# Shaping a minibinder against a ModE family regulator

The starting design is a 72-residue minibinder that lays its fourth strand alongside a strand of the target and rests its first helix against a target helix. The target is a ModE family transcriptional regulator from Piscirickettsiaceae, possibly a single domain of it.

Target sequence: MTLLADKTAALGASQAAELAEQDKIPGGAYSDWLHARLWIKGKNRSFIGIGRVELLENIARYGSMNQAAKEMGMSYKKAWKLVDELNEIYEQPLVAKAQGGKSGGGSVLTPKGEALVALFRQLEQGLSDHLQQASQQIEAFNQQ

Starting binder: SIEEIMDSIGYGVIDLFARLLGSRVKSIDREKVGDKVIFVTEYEGNINAILREVYTPTKNGIDIELELELLN

This is the structural model for those sequences.
């Protein structure tokens, strides 16, 4: 858990840079000249990133946390832990038990879970558009 | 310059987030330390956030990592 004093020290200190690999989302380039990765951290050390957003999306798609985990090549235990960490960030459940669900546990997103996915994807798309514009500025600069 | 590009990206993300929240930016405190730029932003509704940008040269160009942290 990061204290406020640690944040202040990070502002004045040399780069420590190396987020743990599990905390980064493998990202492609948003353009030929810029690579940017996006994740959002809550007040705890837990964070949301593309991997956790994809997990939520797959839970909605398959109606099953177990199937969603399988589709992403992760264990059920890890999927449960990731969702639990998101619940802590937002202090409410993001996944709920589905009525009438079968095979694999019957799961759906709560309205908050749906809103979180939508927020991240809208931000991601806006960021992609913005980075493409920035890349055009670099290209124009390089051609002069 | 690289700094101008980082600022363009950073302020763009801040504005985008305000629109997605249905809120307005109340204040932005910007600080640059080496190849890091930190934006501490207050949005209407007592939402506070830190956006960190880290510039890292790579063999394929520049690599900018963005991290948005919500403060309560």
């Amino acid at each position: 858990m990061t204290l406020l004093a640690d944040k202040t020290a990070a502002l004045g200190a040399s780069q420590a840079a190396e987020l743990a690999e599990q905390d980064k989302i493998p990202g492609g380039a948003y353009s030929d000249w810029l690579h940017a990765r996006l994740w959002i951290k809550g007040k705890n050390r837990s964070f949301i990133g593309i991997g956790r957003v994809e997990l939520l999306e797959n839970i909605a798609r398959y109606g099953s946390m177990n199937q969603a985990a399988k589709e992403m090549g992760m264990s059920y235990k890890k999927a449960w832990k990731l969702v639990d960490e998101l619940n802590e960030i937002y202090e409410q459940p993001l996944v709920a038990k589905a009525q009438g669900g079968k095979s694999g546990g019957g799961s759906v997103l709560t309205p908050k879970g749906e809103a979180l996915v939508a927020l991240f994807r809208q931000l991601e798309q806006g960021l992609s558009d913005h980075l493409q514009q920035a890349s055009q500025q670099i290209e124009a600069f390089n051609q002069q | 310059s690289i700094e101008e590009i980082m600022d363009s990206i950073g302020y763009g993300v801040i504005d985008l987030f305000a629109r997605l929240l249905g809120s307005r930016v109340k204040s932005i405190d910007r600080e640059k330390v080496g190849d890091k730029v930190i934006f501490v932003t207050e949005y209407e509704g007592n939402i506070n956030a830190i956006l960190r940008e880290v510039y890292t040269p790579t063999k394929n160009g520049i690599d900018i990592e963005l991290e948005l942290e919500l403060l309560n």

On the binder's helix, I5, I9, L16, F17 and L20 meet a largely nonpolar surface running from target L119 to I138. Binder positions 62 to 70 form backbone hydrogen bonds along target H35 to K41. Below, residues belong to the binder unless marked as the target's.

All structures and outcomes here are computed rather than measured, with each mutation's effect inferred from a predicted interface. Every mutant is compared with the parent sequence, the best design so far, which changes only when a mutant improves on it.

## V13→I

Is V13→I positive, negative or null for predicted affinity? Positive, most likely. In the first helix, valine only grazes target L127, while isoleucine, a carbon larger, settles against target L127 and H130. Better filling may explain the gain, although the pose also shifts, bringing F17 to target L38 and parting I9 from target L131. The mutation is carried forward.

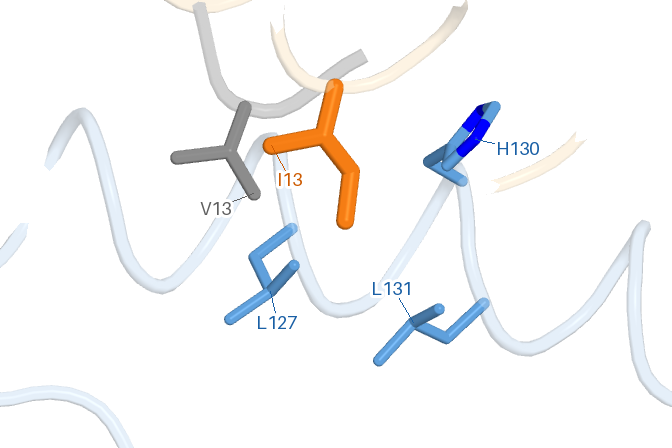
V13→I beside target L127, H130 and L131, with the old side chain gray, the new one orange and target residues blue. Each close-up shows one of several predicted models, with close polar atoms joined by dashes; the text counts only contacts that most of the models share.

## F17→I

What is the expected binding outcome of F17→I? Probably diminished binding. From the same helix, the phenylalanine ring reaches both target L38 on the strand and target L123 on the helix. Isoleucine merely brushes the latter, so it appears too short to span this hydrophobic gap. F17 stays.

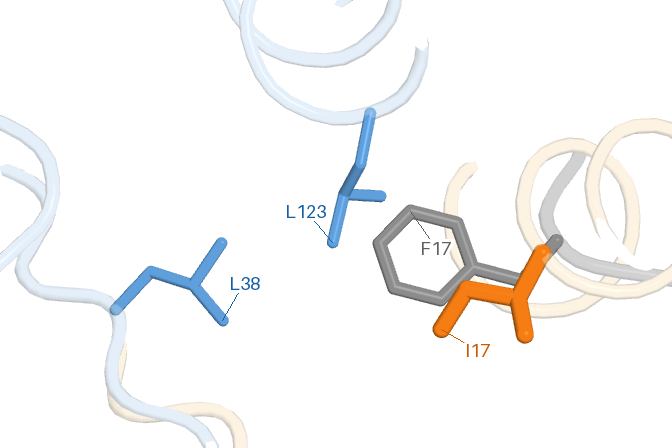
F17→I with target L38 and L123.

## E65→F/L68→M

Does E65→F/L68→M leave predicted binding better or worse than the parent sequence's? Worse. On the fourth strand, residue 65 trades target W39 for H35. Residue 68 loses its backbone hydrogen bonds to target W39 and K41 as the pose shifts. Disturbed strand pairing is a plausible cause, but neither mutation can be blamed alone.

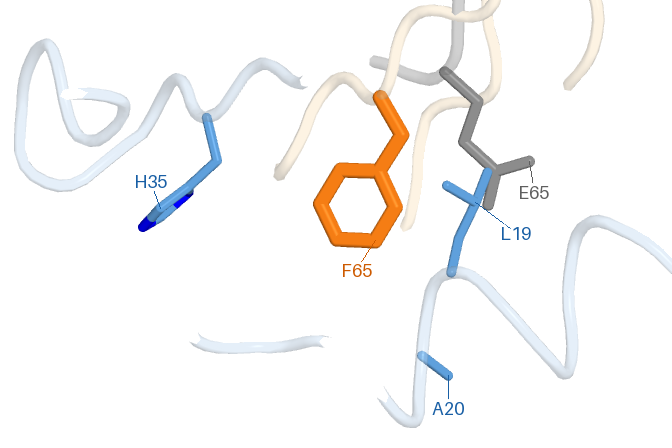
E65→F near target L19, A20 and H35, with the old binder laid onto the new pose.

## S1→T/D63→I

How does S1→T/D63→I rate for predicted affinity? Null, most likely. Before and after, the first residue only skims target F141, and strand position 63 only skims target H35. Both seem too loosely engaged for the added nonpolar surface to matter, and neither mutation is kept.

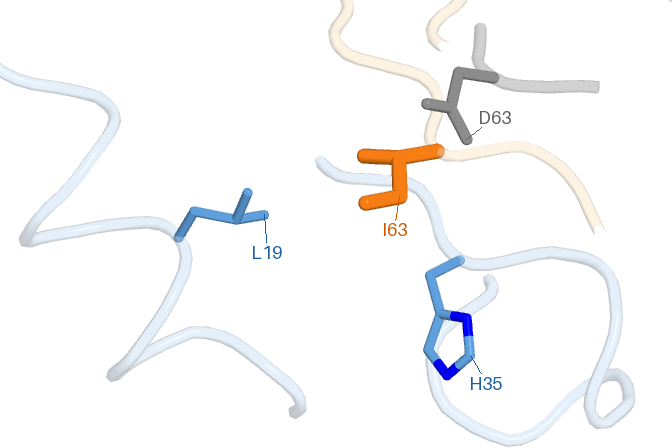
D63→I with target L19 and H35.

## L66→N

What is L66→N expected to do to binding? Probably improve it. This mid-strand position keeps its backbone bonds to target R37 and W39 and its contact with target L38. Asparagine gives up target L127, but its amide hydrogen-bonds to the backbone of target R37, and neighboring E67 gains a hydrogen bond to target W39. These polar contacts may repay the lost packing in this background. N66 joins the parent sequence.

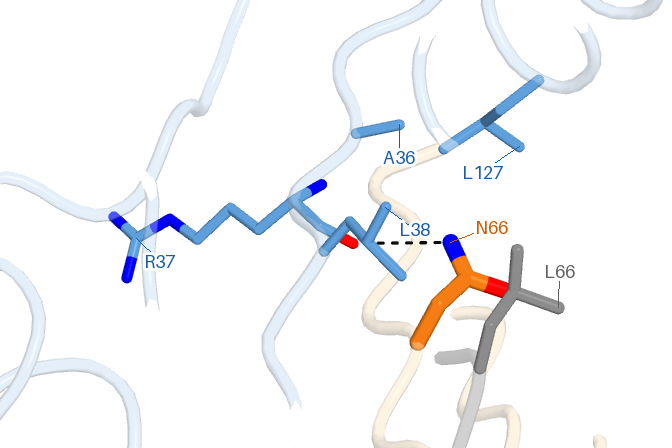
L66→N among target A36, R37, L38 and L127.

## L20→K/E69→I

Is modelled binding better or worse with L20→K/E69→I? Better. On the helix, lysine lies against target L123 as leucine does, presumably through its hydrocarbon stem. On the strand, residue 69 largely lets go of target K41, which now forms a salt bridge with E67 and no longer sits close to the like-charged R52. L68 also gains target I40. A more favorable charge arrangement may help, though the mutations share the credit. Both are carried forward.

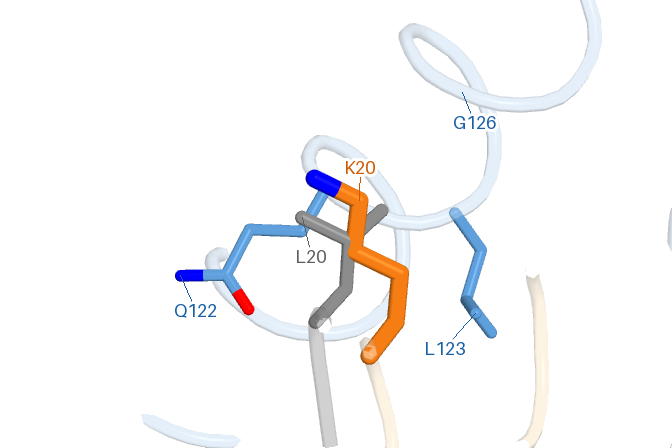
L20→K with target Q122, L123 and G126.

## G12→F/K20→L

Is the predicted effect of G12→F/K20→L on affinity positive, negative or null? Negative, most likely. The new ring on the helix leans on target H130, which glycine scarcely reaches, while I9 loses its backbone hydrogen bond to that histidine. Leucine keeps the contact with target L123. The ring may disturb the histidine, but losing the lysine could also be responsible.

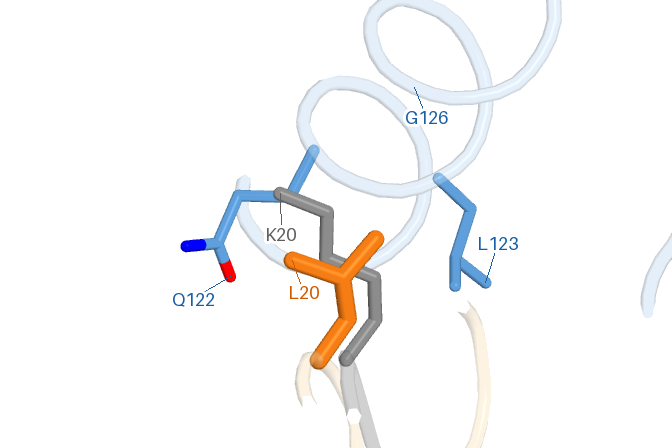
K20→L with target Q122, L123 and G126.

## E67→Y

What binding outcome is expected from E67→Y? Probably weaker binding. This strand glutamate hydrogen-bonds to target W39 and forms a salt bridge with target K41. Tyrosine rests against target W39 and F47 but makes neither polar interaction. Aromatic contact seems a poor substitute for the charge pair, so E67 stays.

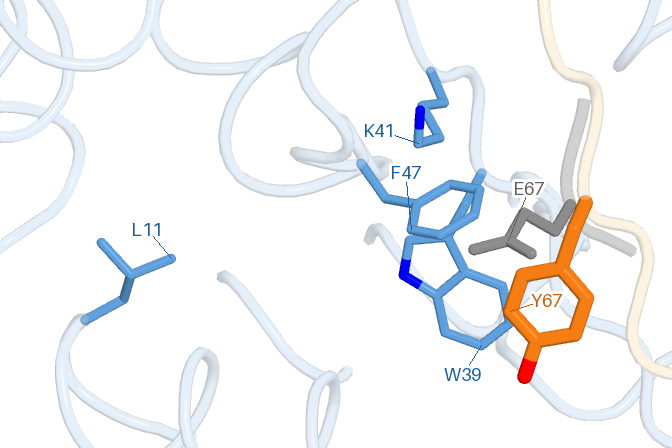
E67→Y among target L11, W39, K41 and F47.

## I13→Y/I69→Q

Does I13→Y/I69→Q make predicted binding better or worse? Far worse. Tyrosine on the helix still meets target L127 and H130, and glutamine on the strand remains at the fringe of target K41 and G42. I47 loses target L119, but the contacts do not explain so large a drop. A bulky, polar-tipped ring may fit poorly between the helices, though it is not tested alone.

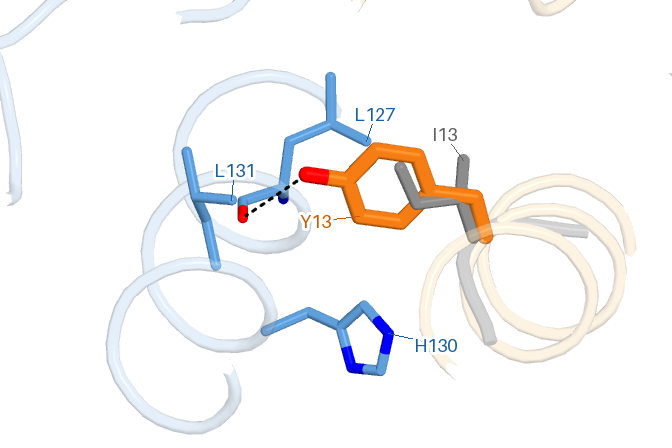
I13→Y beside target L127, H130 and L131.

## R52→Q

Is R52→Q positive, negative or null for computed affinity? Negative, most likely. Neither residue at this third-strand position holds a lasting contact with the target. Elsewhere, E67 loses target W39 and E65 gains a salt bridge to target R37. Arginine might help orient those glutamates, but no direct contact explains the result.

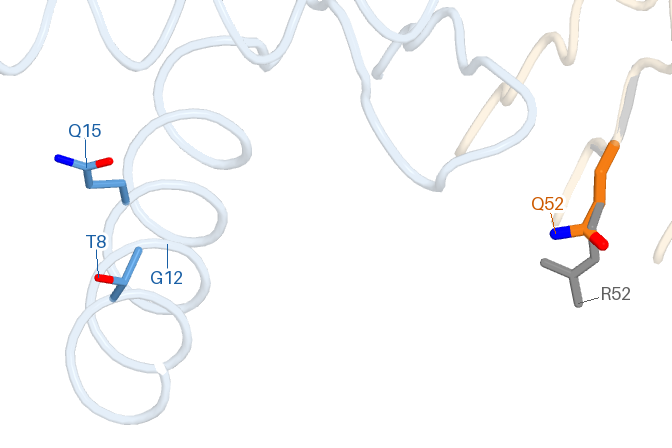
R52→Q with target T8, G12 and Q15.

## N66→L

What is the expected binding outcome of N66→L? Probably unchanged binding. Leucine recovers target L127, while the side-chain hydrogen bond to target R37 and E67's bond to target W39 disappear. The trade now looks even, suggesting that asparagine's earlier advantage depends on the surrounding sequence. The parent sequence keeps N66.

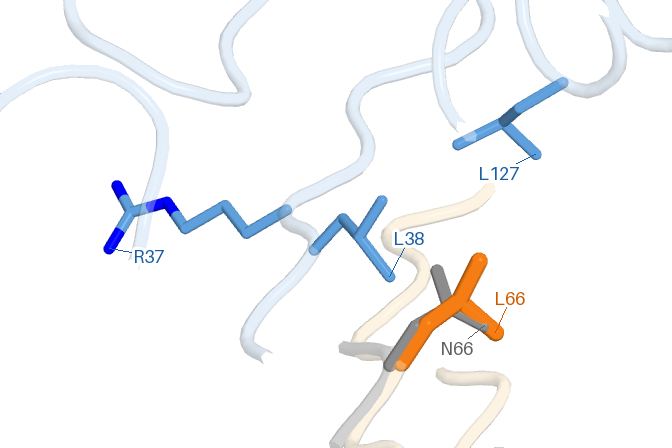
N66→L with target R37, L38 and L127.

## N66→Y

Is N66→Y predicted to bind better or worse than the parent sequence? Neither; binding looks about equal. Tyrosine preserves the strand pairing and spreads over target A36, L38 and L127. That packing may offset the loss of hydrogen bonds from the asparagine side chain, I9 and E67. The mutation is not kept.

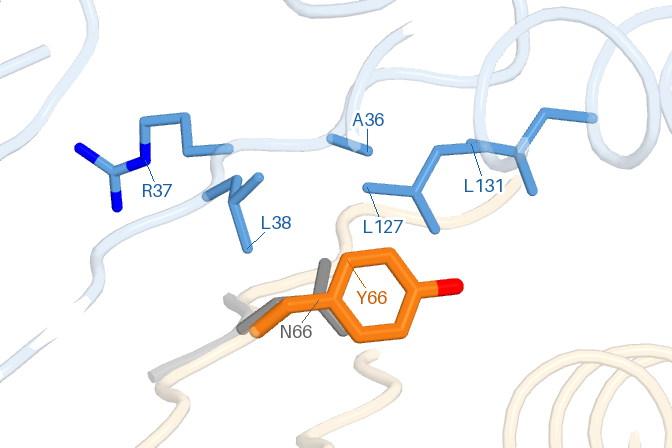
N66→Y among target A36, R37, L38, L127 and L131.

## I9→V/K20→I

How does I9→V/K20→I rate for predicted affinity? Negative, most likely. The shorter valine keeps its backbone bond to target H130 but no longer reaches target L34 and A134. Farther along the helix, isoleucine meets target Q122 as well as L123. Lost packing at 9 may be the cost, although this mutant, like G12→F/K20→L, also removes the lysine.

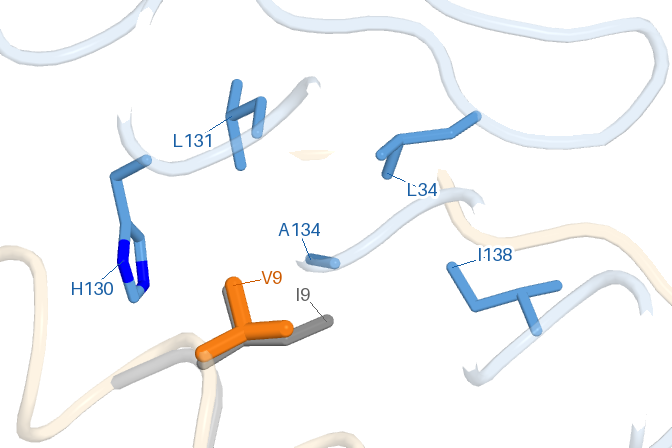
I9→V among target L34, H130, L131, A134 and I138.

## L70→F

What is L70→F expected to do to binding? Probably diminish it. At the strand's end, leucine nestles against target I40 and Y90. Phenylalanine keeps these and adds target I89 and L119, while the loop residue I47 loses target L119. The ring may crowd the site, a reminder that touching more residues need not mean a better fit.

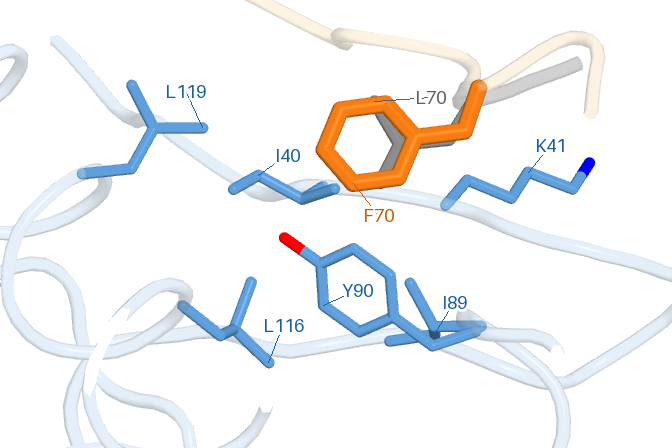
L70→F among target I40, I89, Y90 and L119.

## D63→L

Does D63→L leave modelled binding better or worse? Neither; it looks about equal. Leucine lies against target H35 and R37, where aspartate hardly engages, and E65 trades target W39 for a salt bridge with target R37. Nonpolar contact with these polar side chains apparently adds little, and D63 remains.

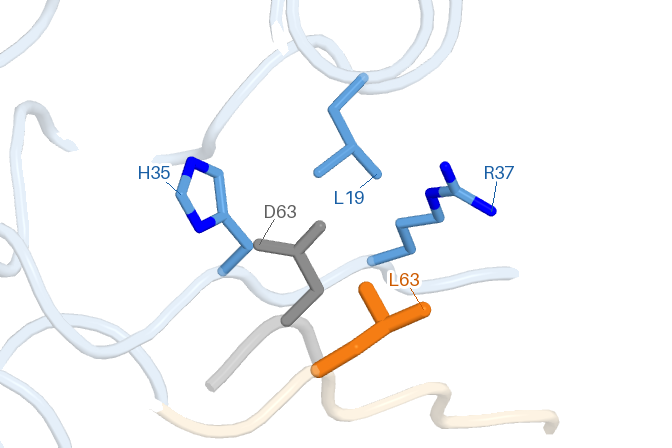
D63→L with target L19, H35 and R37.

## D63→R

Is D63→R positive, negative or null for predicted affinity? Null, most likely. Arginine, like aspartate, makes only glancing contact with target H35. Since even a charge reversal passes unnoticed, this side chain probably contributes little. The parent sequence stands.

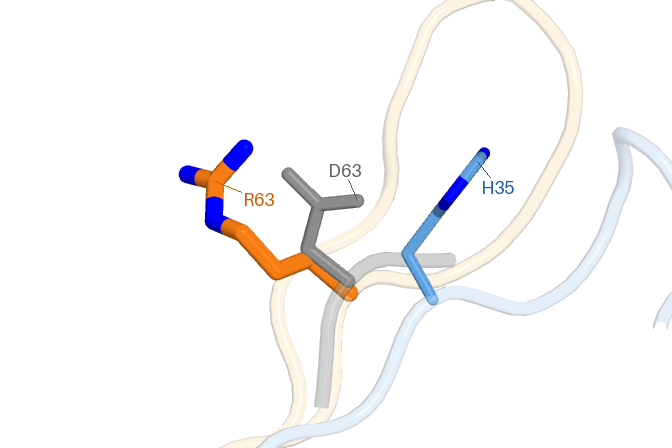
D63→R beside target H35.

## L70→Q

What binding outcome is expected from L70→Q? Probably weaker binding. Glutamine retains the backbone bond to target K41 but loses leucine's contacts with target I40 and Y90. A polar amide seems ill suited to this hydrophobic patch. Together with L70→F, the result suggests that both size and nonpolar character matter here.

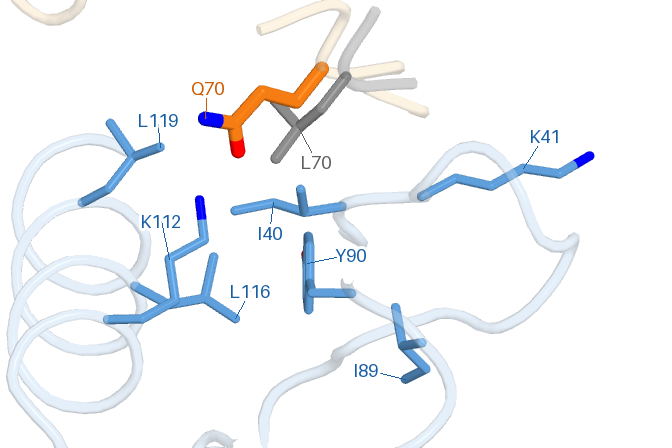
L70→Q among target I40, K41, I89 and Y90.

## I64→H/L68→Q

Is predicted binding better or worse with I64→H/L68→Q? Far worse. Histidine still meets target A36 but loses the backbone bond to target R37. Glutamine keeps its backbone bonds but gives up target I40. N66's side-chain bond to target R37 and I5's contact with target I138 also go. Making both strand positions polar probably undermines packing and pairing together, though their shares cannot be separated.

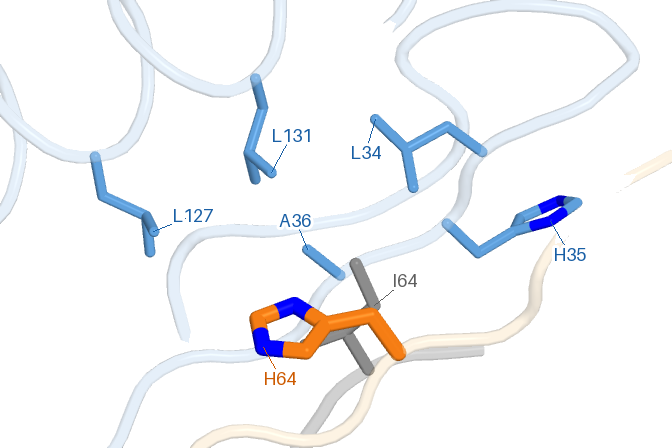
I64→H among target L34, H35, A36, L127 and L131.

## E67→K

How does E67→K rate for computed affinity? Negative, most likely. Lysine leaves target W39 and K41 and forms a salt bridge with target E18 instead, which apparently does not make up the loss. As with tyrosine, the likely cost is losing the acidic partner for target K41. E67 stays.

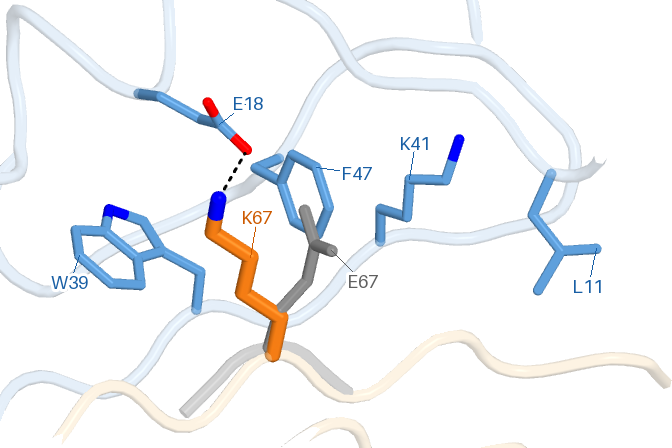
E67→K among target E18, W39, K41 and F47.

## V13→I/L20→K/L66→N/E69→I together

The best design overall carries these four mutations. Its predicted binding is far better than the starting design's, and its interface is modelled with confidence.

Final binder: SIEEIMDSIGYGIIDLFARKLGSRVKSIDREKVGDKVIFVTEYEGNINAILREVYTPTKNGIDIENELILLN

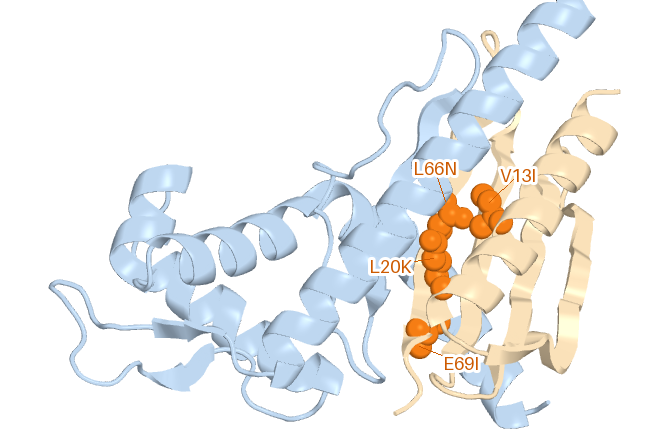
The whole final complex, with the target pale blue, the binder pale orange and side chains that differ from the start as orange spheres.

## What this target wants from a binder

The predictions favor a binder strand whose positions 62, 64, 66, 68 and 70 pair with the target backbone from W33 to K41. Aliphatic side chains suit most of that face: I62, I64, L68 and L70 cover target L34, A36, I40 and Y90. Position 66 is more forgiving, accepting asparagine, leucine or tyrosine in the final background. On the other face, glutamate is favored at 67 beside target W39 and K41, while 63 tolerates acidic, basic and nonpolar residues.

On the helix, the predictions favor isoleucine at 13 against target L127 and H130, and phenylalanine at 17 between target L38 and L123. I9, K20 and I69 are worth retaining, although their support, like that for I64 and L68, comes from paired mutations. R52 is favored over glutamine despite having no steady target contact.

The predictions argue against shortening 17, removing the negative charge at 67, or placing a ring or an amide at 70. The largest predicted losses come from making 64 and 68 polar together and from combining tyrosine at 13 with glutamine at 69.